A binder for this site on the FlgN protein from Lactobacillales had to cover a long helical surface where leucine, methionine and valine side chains lie among glutamates, lysines and glutamines. The chemical problem was to bury the nonpolar groups without stranding their polar neighbours. All structures and effects described here came from a structure prediction model, not from measurement, and real binding may differ.

Target sequence: MTEREFERQLQRFFRLLVKEKEYLIKGQGEKLIELVEKKEGFVPVIESYEGNLTDKCRELIQQIQRQQQENLLLTEQALSYQKTLMDAVKDNIQPAANTYSKYTEKATVQTAIIDQKI

The starting design was a 73-residue minibinder with two helices: PTNESVLKLAQDSLALAQEVLAILKGKLAKYQNEGNIKKSKETEKLIAYVEDIIANFELMIPIIKKFMKMQKF

Backbone model:
């Protein structure tokens, strides 16, 4: 693989990371699955490259690293949102949870009340 | 955030959703045994919603593990 071919592969990978950001923001889980499969195809290509790194390749690698960190934060935020929704469902379906604010005494007090009602 | 902390968040969230699903299935069995058609239908709809959330967590966990492998740059 030539330096120019490797540069093109890095550009394609970076574009996938930008799409991943968009899907994370929009909550498009099915598209994220399809995109992950495409990202997997780049791993062996990137790992097998043994040629020189041009200045352009180094710049692309830095952009990739930054975009991966941003996408990780967005993933955490999406997971936290869904977890918050599931916490709310749990509080709604349990009589003890319906009588307490989730900020009063955390899991310990709610767990004790749940055990008493079973 | 770290890859490890995000993976743990995803795994803990899946465990929470599975716990909620188990509670709902118990409630459904109770309402069905009582012949409460209205509560049974309402509970089935909530079960379907929670199953969709579980599917999302199950999809996200492999994605996060692949982020960890791709951090070699």
């Amino acid at each position: 693989m030539t330096e120019r071919e490797f540069e093109r592969q890095l550009q394609r990978f970076f574009r996938l990371l930008v799409k991943e950001k968009e899907y994370l923001i929009k909550g498009q889980g099915e598209k994220l699955i399809e995109l992950v499969e495409k990202k997997e195809g780049f791993v062996p290509v990137i790992e097998s490259y043994e040629g020189n790194l041009t200045d352009k390749c180094r710049e692309l690698i830095q952009q990739i690293q930054r975009q991966q960190q941003e996408n990780l934060l967005l993933t955490e935020q999406a997971l936290s949102y869904q977890k918050t929704l599931m916490d709310a469902v749990k509080d709604n379906i349990q009589p003890a949870a319906n009588t307490y604010s989730k900020y009063t005494e955390k899991a310990t007090v709610q767990t004790a009340i749940i055990d008493q009602k079973i | 955030p770290t890859n490890e902390s995000v993976l743990k968040l995803a795994q803990d969230s899946l465990a929470l959703a599975q716990e909620v699903l188990a509670i709902l299935k118990g409630k459904l069995a109770k309402y069905q045994n009582e012949g409460n058609i209205k509560k049974s239908k309402e509970t089935e709809k909530l079960i379907a919603y929670v199953e969709d959330i579980i599917a999302n967590f199950e999809l996200m966990i492999p994605i996060i593990k692949k982020f960890m492998k791709m951090q070699k740059f």

The first step, N3I, changed an asparagine early in helix 1 that rested against target Leu72. Predicted affinity increased, and the variant became the current lead. Ile3 kept the same partner, probably offering the leucine a better nonpolar match than an amide could.

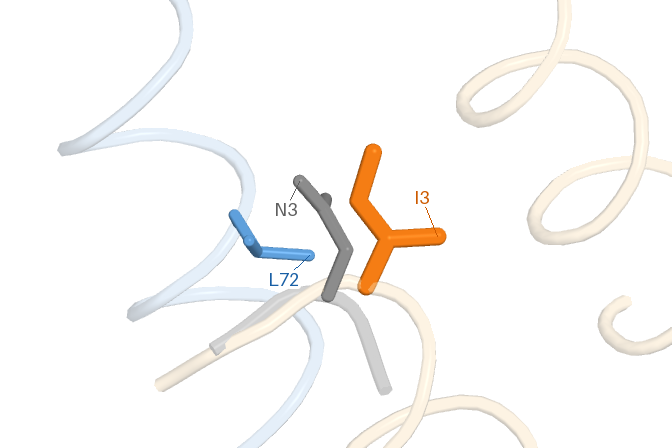
N3I beside target Leu72, with the old side chain in gray, the new one in orange and target residues in blue. The close-ups each come from a single predicted structure, whose polar contacts are dashed; the text goes by what most predictions agree on, which may be fewer bonds.

T2M replaced a threonine in the binder's N-terminal loop that only grazed target Leu72. Predicted binding was much weaker. Met2 found no lasting partner, and binder Pro1 lost target Leu72, Leu73 and Glu76, suggesting that threonine helped to position the terminus.

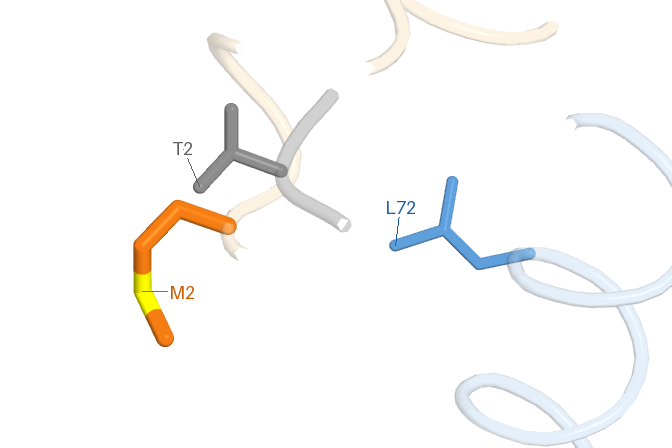
T2M near target Leu72.

In the middle of helix 1, A17L enlarged an alanine that lay against target Met86. Predicted affinity fell sharply. Leu17 still reached that methionine, but binder Val50 and Ile53 no longer did, and binder Ala10 lost target Leu79. The extra bulk probably propped the surfaces apart.

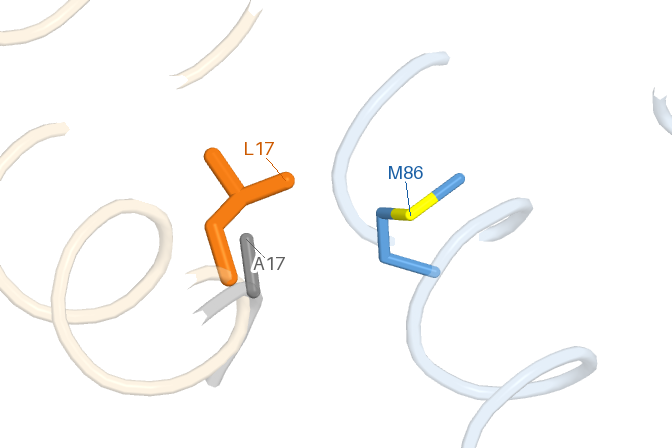
A17L with target Met86.

L9Y/F57M/M60K involved both helices. Binder Leu9 had contacted target Leu79 and Ser80, Phe57 had covered target Leu79 and Gln82, and Met60 had brushed target Leu24, Leu32, Thr75 and Leu79. The combination was predicted to destabilize the complex greatly. Tyr9 added target Lys83, but Met57 kept only Leu79, and Lys60 merely skimmed Gln82. Losing a ring and placing a charge near leucines were both plausible costs.

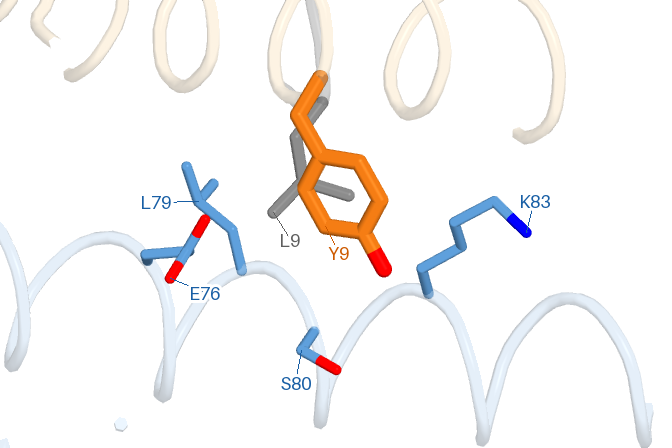
L9Y among target Glu76, Leu79, Ser80 and Lys83.

F57G, made alone, removed the helix 2 ring that covered target Leu79 and Gln82. Predicted affinity decreased. Gly57 made no stable contact, although binder Ser13 and Ile53 picked up target Gln82. These contacts apparently could not offset the lost packing and glycine's low helix propensity.

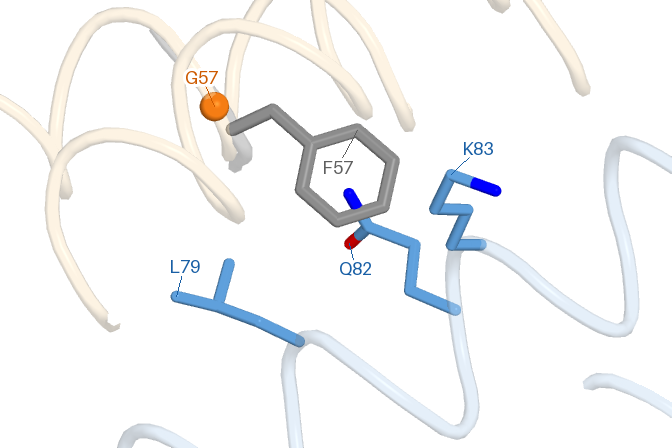
F57G facing target Leu79, Gln82 and Lys83.

The next step, S13D/I53H/F57W, altered binder Ser13, which lay against target Lys83, Ile53, which met target Met86, and Phe57, over target Leu79 and Gln82. Predicted binding was weaker. All three positions kept their partners, and His53 added a hydrogen bond to target Gln82, but contacts elsewhere with target Gly29, Leu32 and Ser80 disappeared. The larger indole may have shifted the helices, though its effect was not isolated.

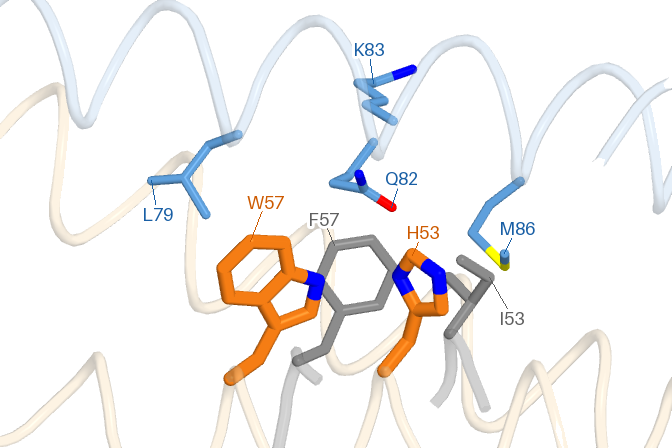
F57W and I53H with target Leu79, Gln82, Lys83 and Met86.

M60Q put an amide in helix 2 where methionine had lightly touched target Leu24, Leu32, Thr75 and Leu79. Predicted affinity fell, leaving the N3I variant as the current lead. Gln60 retained only a glancing contact with target Leu32. Even loosely filled, this largely nonpolar space seemed to prefer a nonpolar occupant.

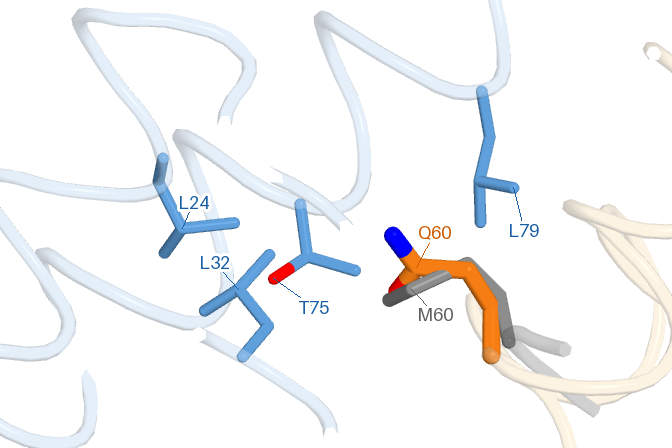
M60Q amid target Leu24, Leu32, Thr75 and Leu79.

I53H was then made by itself, replacing the helix 2 isoleucine on target Met86. It was predicted to stabilize the complex and joined N3I in the current lead. His53 spanned target Gln82, Leu85 and Met86, while binder Leu16 gained target Lys83 and binder Tyr49 gained target Val89. A flat, partly polar ring probably suited this border between amide and hydrophobic groups. The earlier triple's loss therefore pointed to S13D, F57W or their interplay with the histidine.

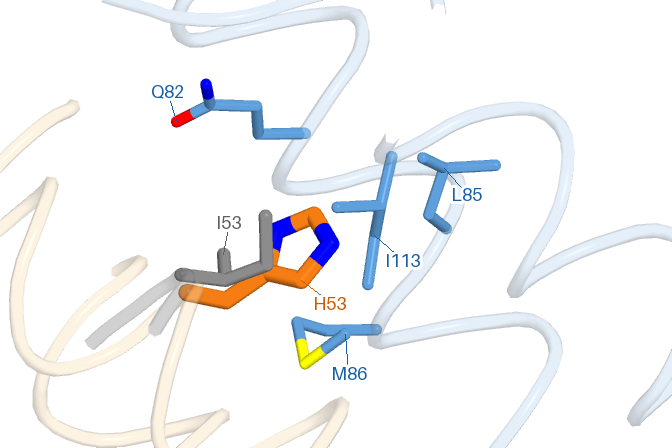
I53H alongside target Gln82, Leu85, Met86 and Ile113.

L24I/Y31F/F57I changed binder Leu24, which touched target Ile93, Tyr31, which had no regular partner, and Phe57, on target Leu79 and Gln82. A large decrease in predicted affinity followed. Ile24 and Phe31 behaved like their predecessors in helix 1, whereas Ile57 lost both partners, and binder Ser13 and Leu16 left target Lys83. The shorter, branched side chain at position 57 was the likeliest cause.

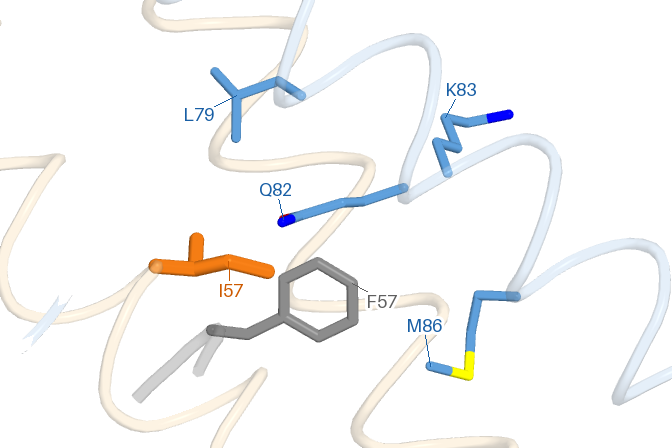
F57I opposite target Leu79, Gln82, Lys83 and Met86.

L9A/K66M/F73S affected widely separated sites. Binder Leu9 had lain across target Glu76, Leu79 and Ser80, while Lys66 had touched target Val36 and formed a salt bridge with Glu40. The binder's terminal Phe73 had nestled among target Leu10, Phe13, Ile46, Ile61 and Ile64. The variant had weaker predicted binding. Ala9 and Ser73 made only faint contacts, and Met66 lay against target Val36, Lys39 and Glu40 without the charge pair. Any of these losses could have contributed.

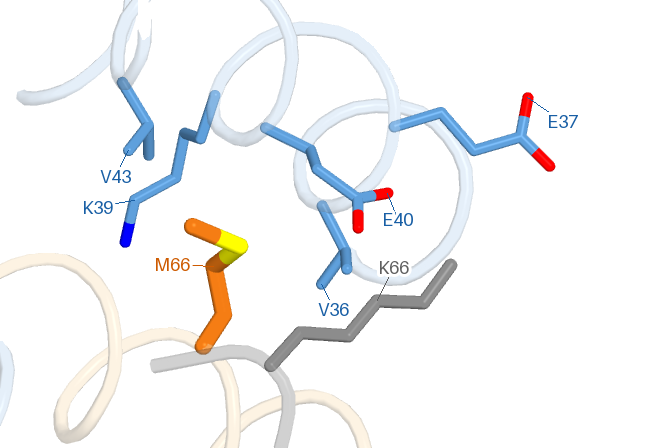
K66M with target Val36, Glu37, Lys39, Glu40 and Val43.

Y49F removed the hydroxyl from a helix 2 tyrosine that contacted target Met86, Val89, Val109 and Ile113 and hydrogen-bonded to the Val109 backbone. Predicted affinity was essentially unchanged, and the mutation was not retained. Phe49 sat against target Leu85, Met86, Val89 and Ala112, implying that the ring mattered more than the hydrogen bond.

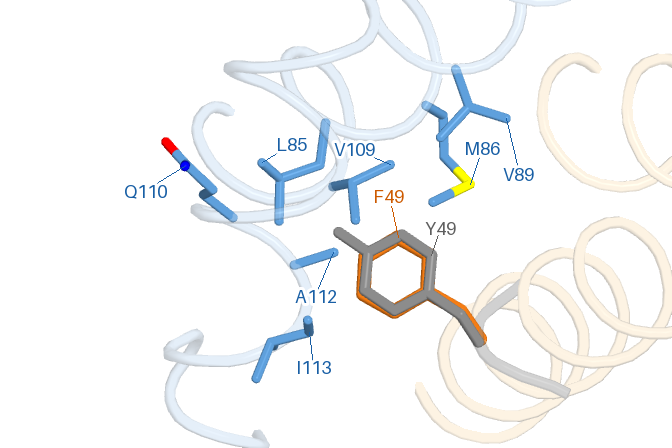
Y49F among target residues including Leu85, Met86, Val89 and Val109.

In P1L/N56W/M70K, binder Pro1 had rested on target Leu72, Leu73 and Glu76, Asn56 had just reached target Gln82 and Ile118, and Met70 had met target Lys39, Glu40 and Val43. Together the mutations were predicted to destabilize the complex. Leu1 kept the proline's partners, and Trp56 covered target Ala78, Leu79 and Gln82. Lys70 retained target Val43 but brought a positive charge close to target Lys39, a repulsion that may have outweighed the added packing.

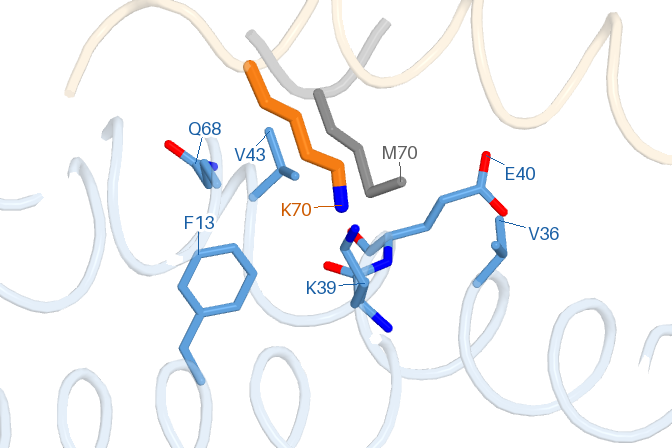
M70K near target residues including Lys39, Glu40 and Val43.

L16Y/K45S/F73L replaced binder Leu16, which contacted target Lys83, Met86 and Asp87, Lys45, which had no persistent contact, and Phe73, in the target's hydrophobic cluster around Phe13 and Ile46. Predicted affinity decreased. Tyr16 gained target Lys90 and a hydrogen bond to Asp87, but Leu73 reached only target Phe13 and Ile46, and binder Lys27 lost its hydrogen bond to target Ile93. Reduced terminal packing or a displaced helix 1 could have been responsible.

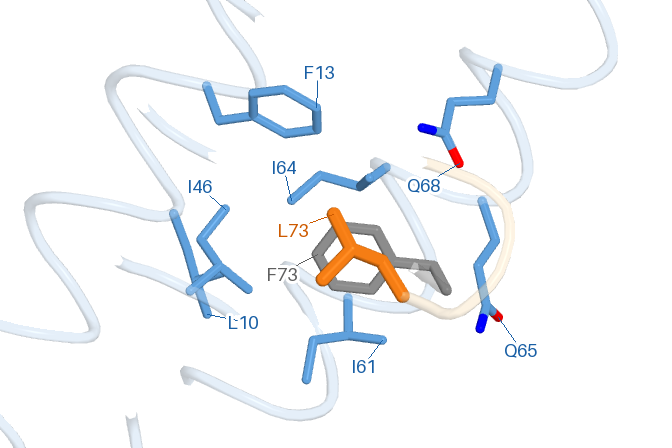
F73L with target residues including Leu10, Phe13, Ile46, Ile61 and Ile64.

Late in helix 1, K27L exchanged the lysine that leaned on target Ile93 and hydrogen-bonded to its backbone. Predicted binding stayed about the same, so the current lead kept lysine. Leu27 only skirted target Ile93, Ala96 and Ala97, suggesting that this peripheral hydrogen bond contributed little.

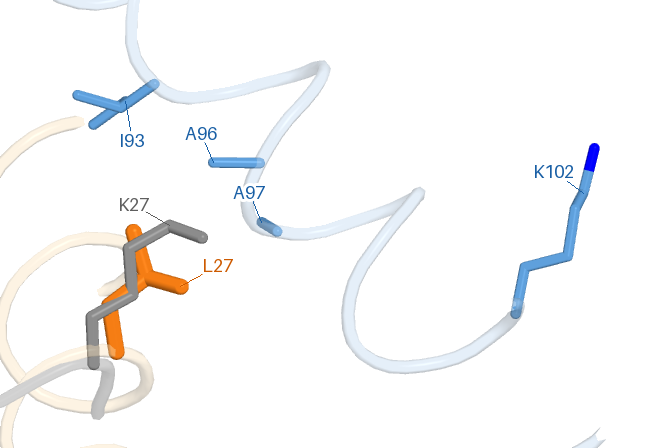
K27L beside target Ile93, Ala96, Ala97 and Lys102.

I3L/V6L/L9R changed successive turns of helix 1. Ile3 had touched target Leu72, Val6 target Leu72, Thr75 and Glu76, and Leu9 target Glu76, Leu79 and Ser80. Predicted affinity fell steeply. The binder could not be placed reliably, so there were no new contacts to interpret. Reshaping this whole nonpolar strip while adding a charge may have spoiled its fit.

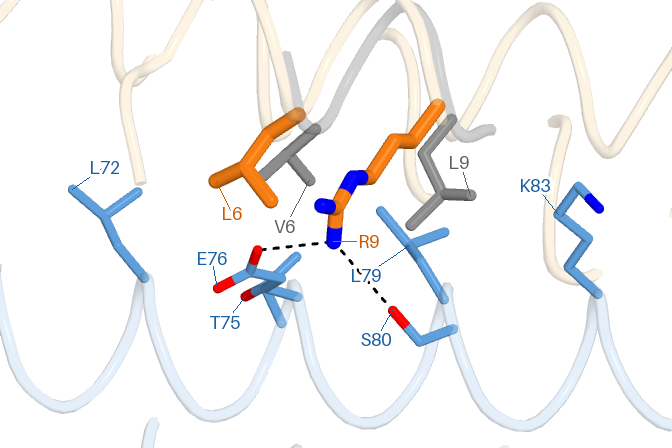
V6L and L9R with target Leu72, Thr75, Glu76, Leu79, Ser80 and Lys83.

K39E/K45R/F73N altered two helix 2 lysines that lacked stable target contacts, together with the terminal ring lodged near target Phe13 and Ile46. Predicted binding was far weaker. Binder Glu39 and Arg45 remained unengaged, while Asn73 touched only target Glu47. Loss of the aromatic anchor was the simplest explanation, although the altered charge could also have mattered.

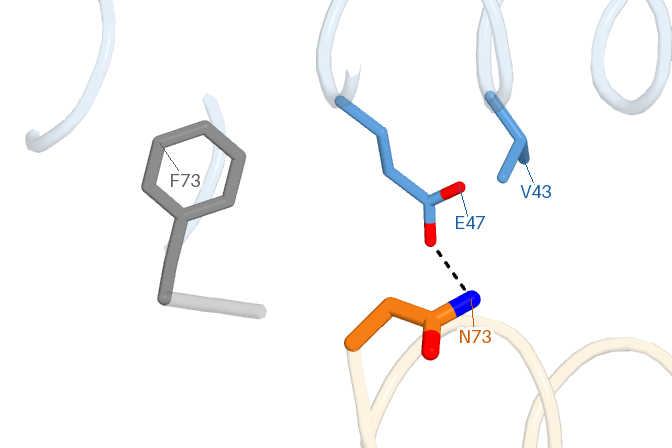
F73N near target Val43 and Glu47, with the old binder laid onto the new pose.

N56D/F67Q/M70I lay entirely in helix 2. Asn56 had grazed target Gln82 and Ile118, Phe67 had contacted target Glu20 and Val36, and Met70 had rested on target Lys39, Glu40 and Val43. Predicted affinity rose, and all three mutations entered the current lead. Asp56 hydrogen-bonded to target Gln82, Gln67 did so to target Lys39 and Gln68, and Ile70 fitted against target Phe13, Lys39 and Glu40. Pairing polar groups while keeping a hydrophobic neighbour probably helped, but no single mutation could be credited.

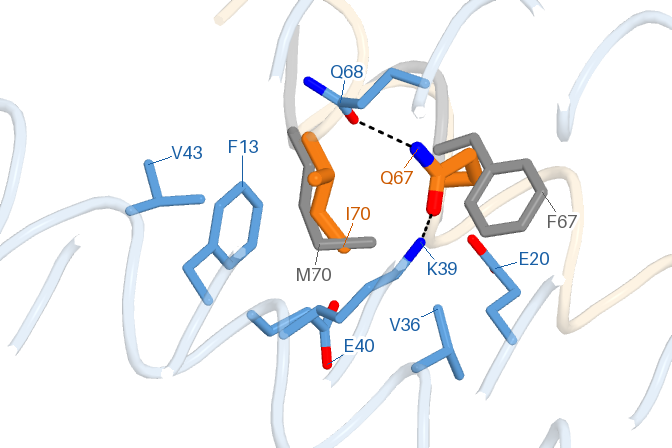
M70I and F67Q among target residues including Phe13, Glu20, Lys39 and Gln68.

F73S alone replaced the binder's terminal phenylalanine, which now lay on target Val43 and Glu47. This was predicted to destabilize the complex severely. Ser73 held no lasting contact, and the binder adopted a different pose. The ring appeared to secure this end of the interface, consistent with the earlier combinations that removed it.

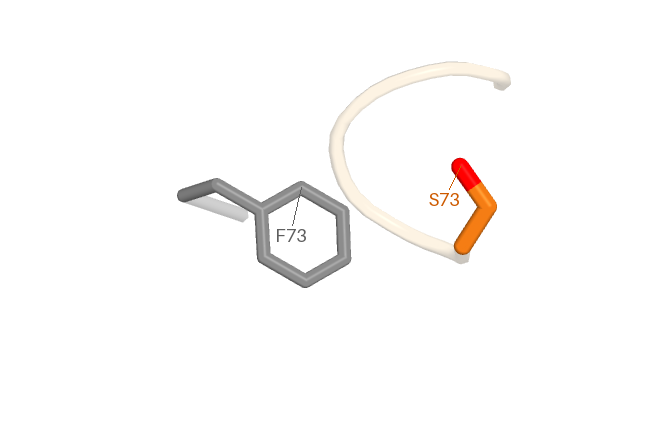
F73S, with the old binder laid onto the new pose and no target residue close enough to draw.

S5E introduced a charge early in helix 1, at a serine with no regular target partner. Predicted affinity held roughly level, and the mutation was not carried forward. Glu5 likewise stayed clear of the target, probably facing solvent, although binder Pro1 lost target Leu72.

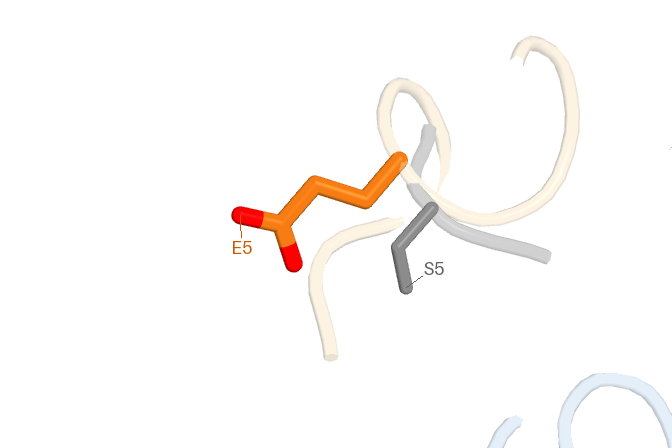
S5E, with no target residue near enough to be shown.

The best design overall carried N3I/I53H/N56D/F67Q/M70I. Its predicted binding was much stronger than that of the starting design, and its interface was modelled with confidence.

Final sequence: PTIESVLKLAQDSLALAQEVLAILKGKLAKYQNEGNIKKSKETEKLIAYVEDHIADFELMIPIIKKQMKIQKF

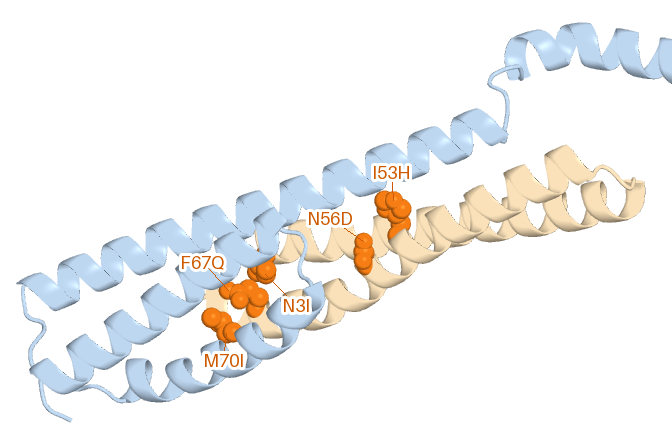
The whole final complex, with the target in pale blue, the binder in pale orange and side chains that differ from the start as orange spheres.

Along helix 1, the predictions favored a closely fitted, mostly nonpolar face. This meant isoleucine at binder position 3 against target Leu72, with Val6 and Leu9 continuing the strip and a small alanine at position 17 beside target Met86. On helix 2, they favored histidine at 53 between target Gln82 and Met86, phenylalanine at 57 over target Leu79, and methionine at 60 near target Leu32. Binder Asp56, Gln67 and Ile70 were favored as a set, supplying hydrogen bonds to target Gln82, Lys39 and Gln68 and packing against target Phe13. Phenylalanine at binder position 73 appeared to anchor the far end.

The predictions argued against added bulk at binder position 17, methionine in place of Thr2, polar side chains at 60 and replacement of Phe57 or Phe73. Less directly, they disfavored a positive charge next to target Lys39. Binder positions 5 and 27 and the hydroxyl of Tyr49 tolerated the changes tried and appeared to offer the most freedom.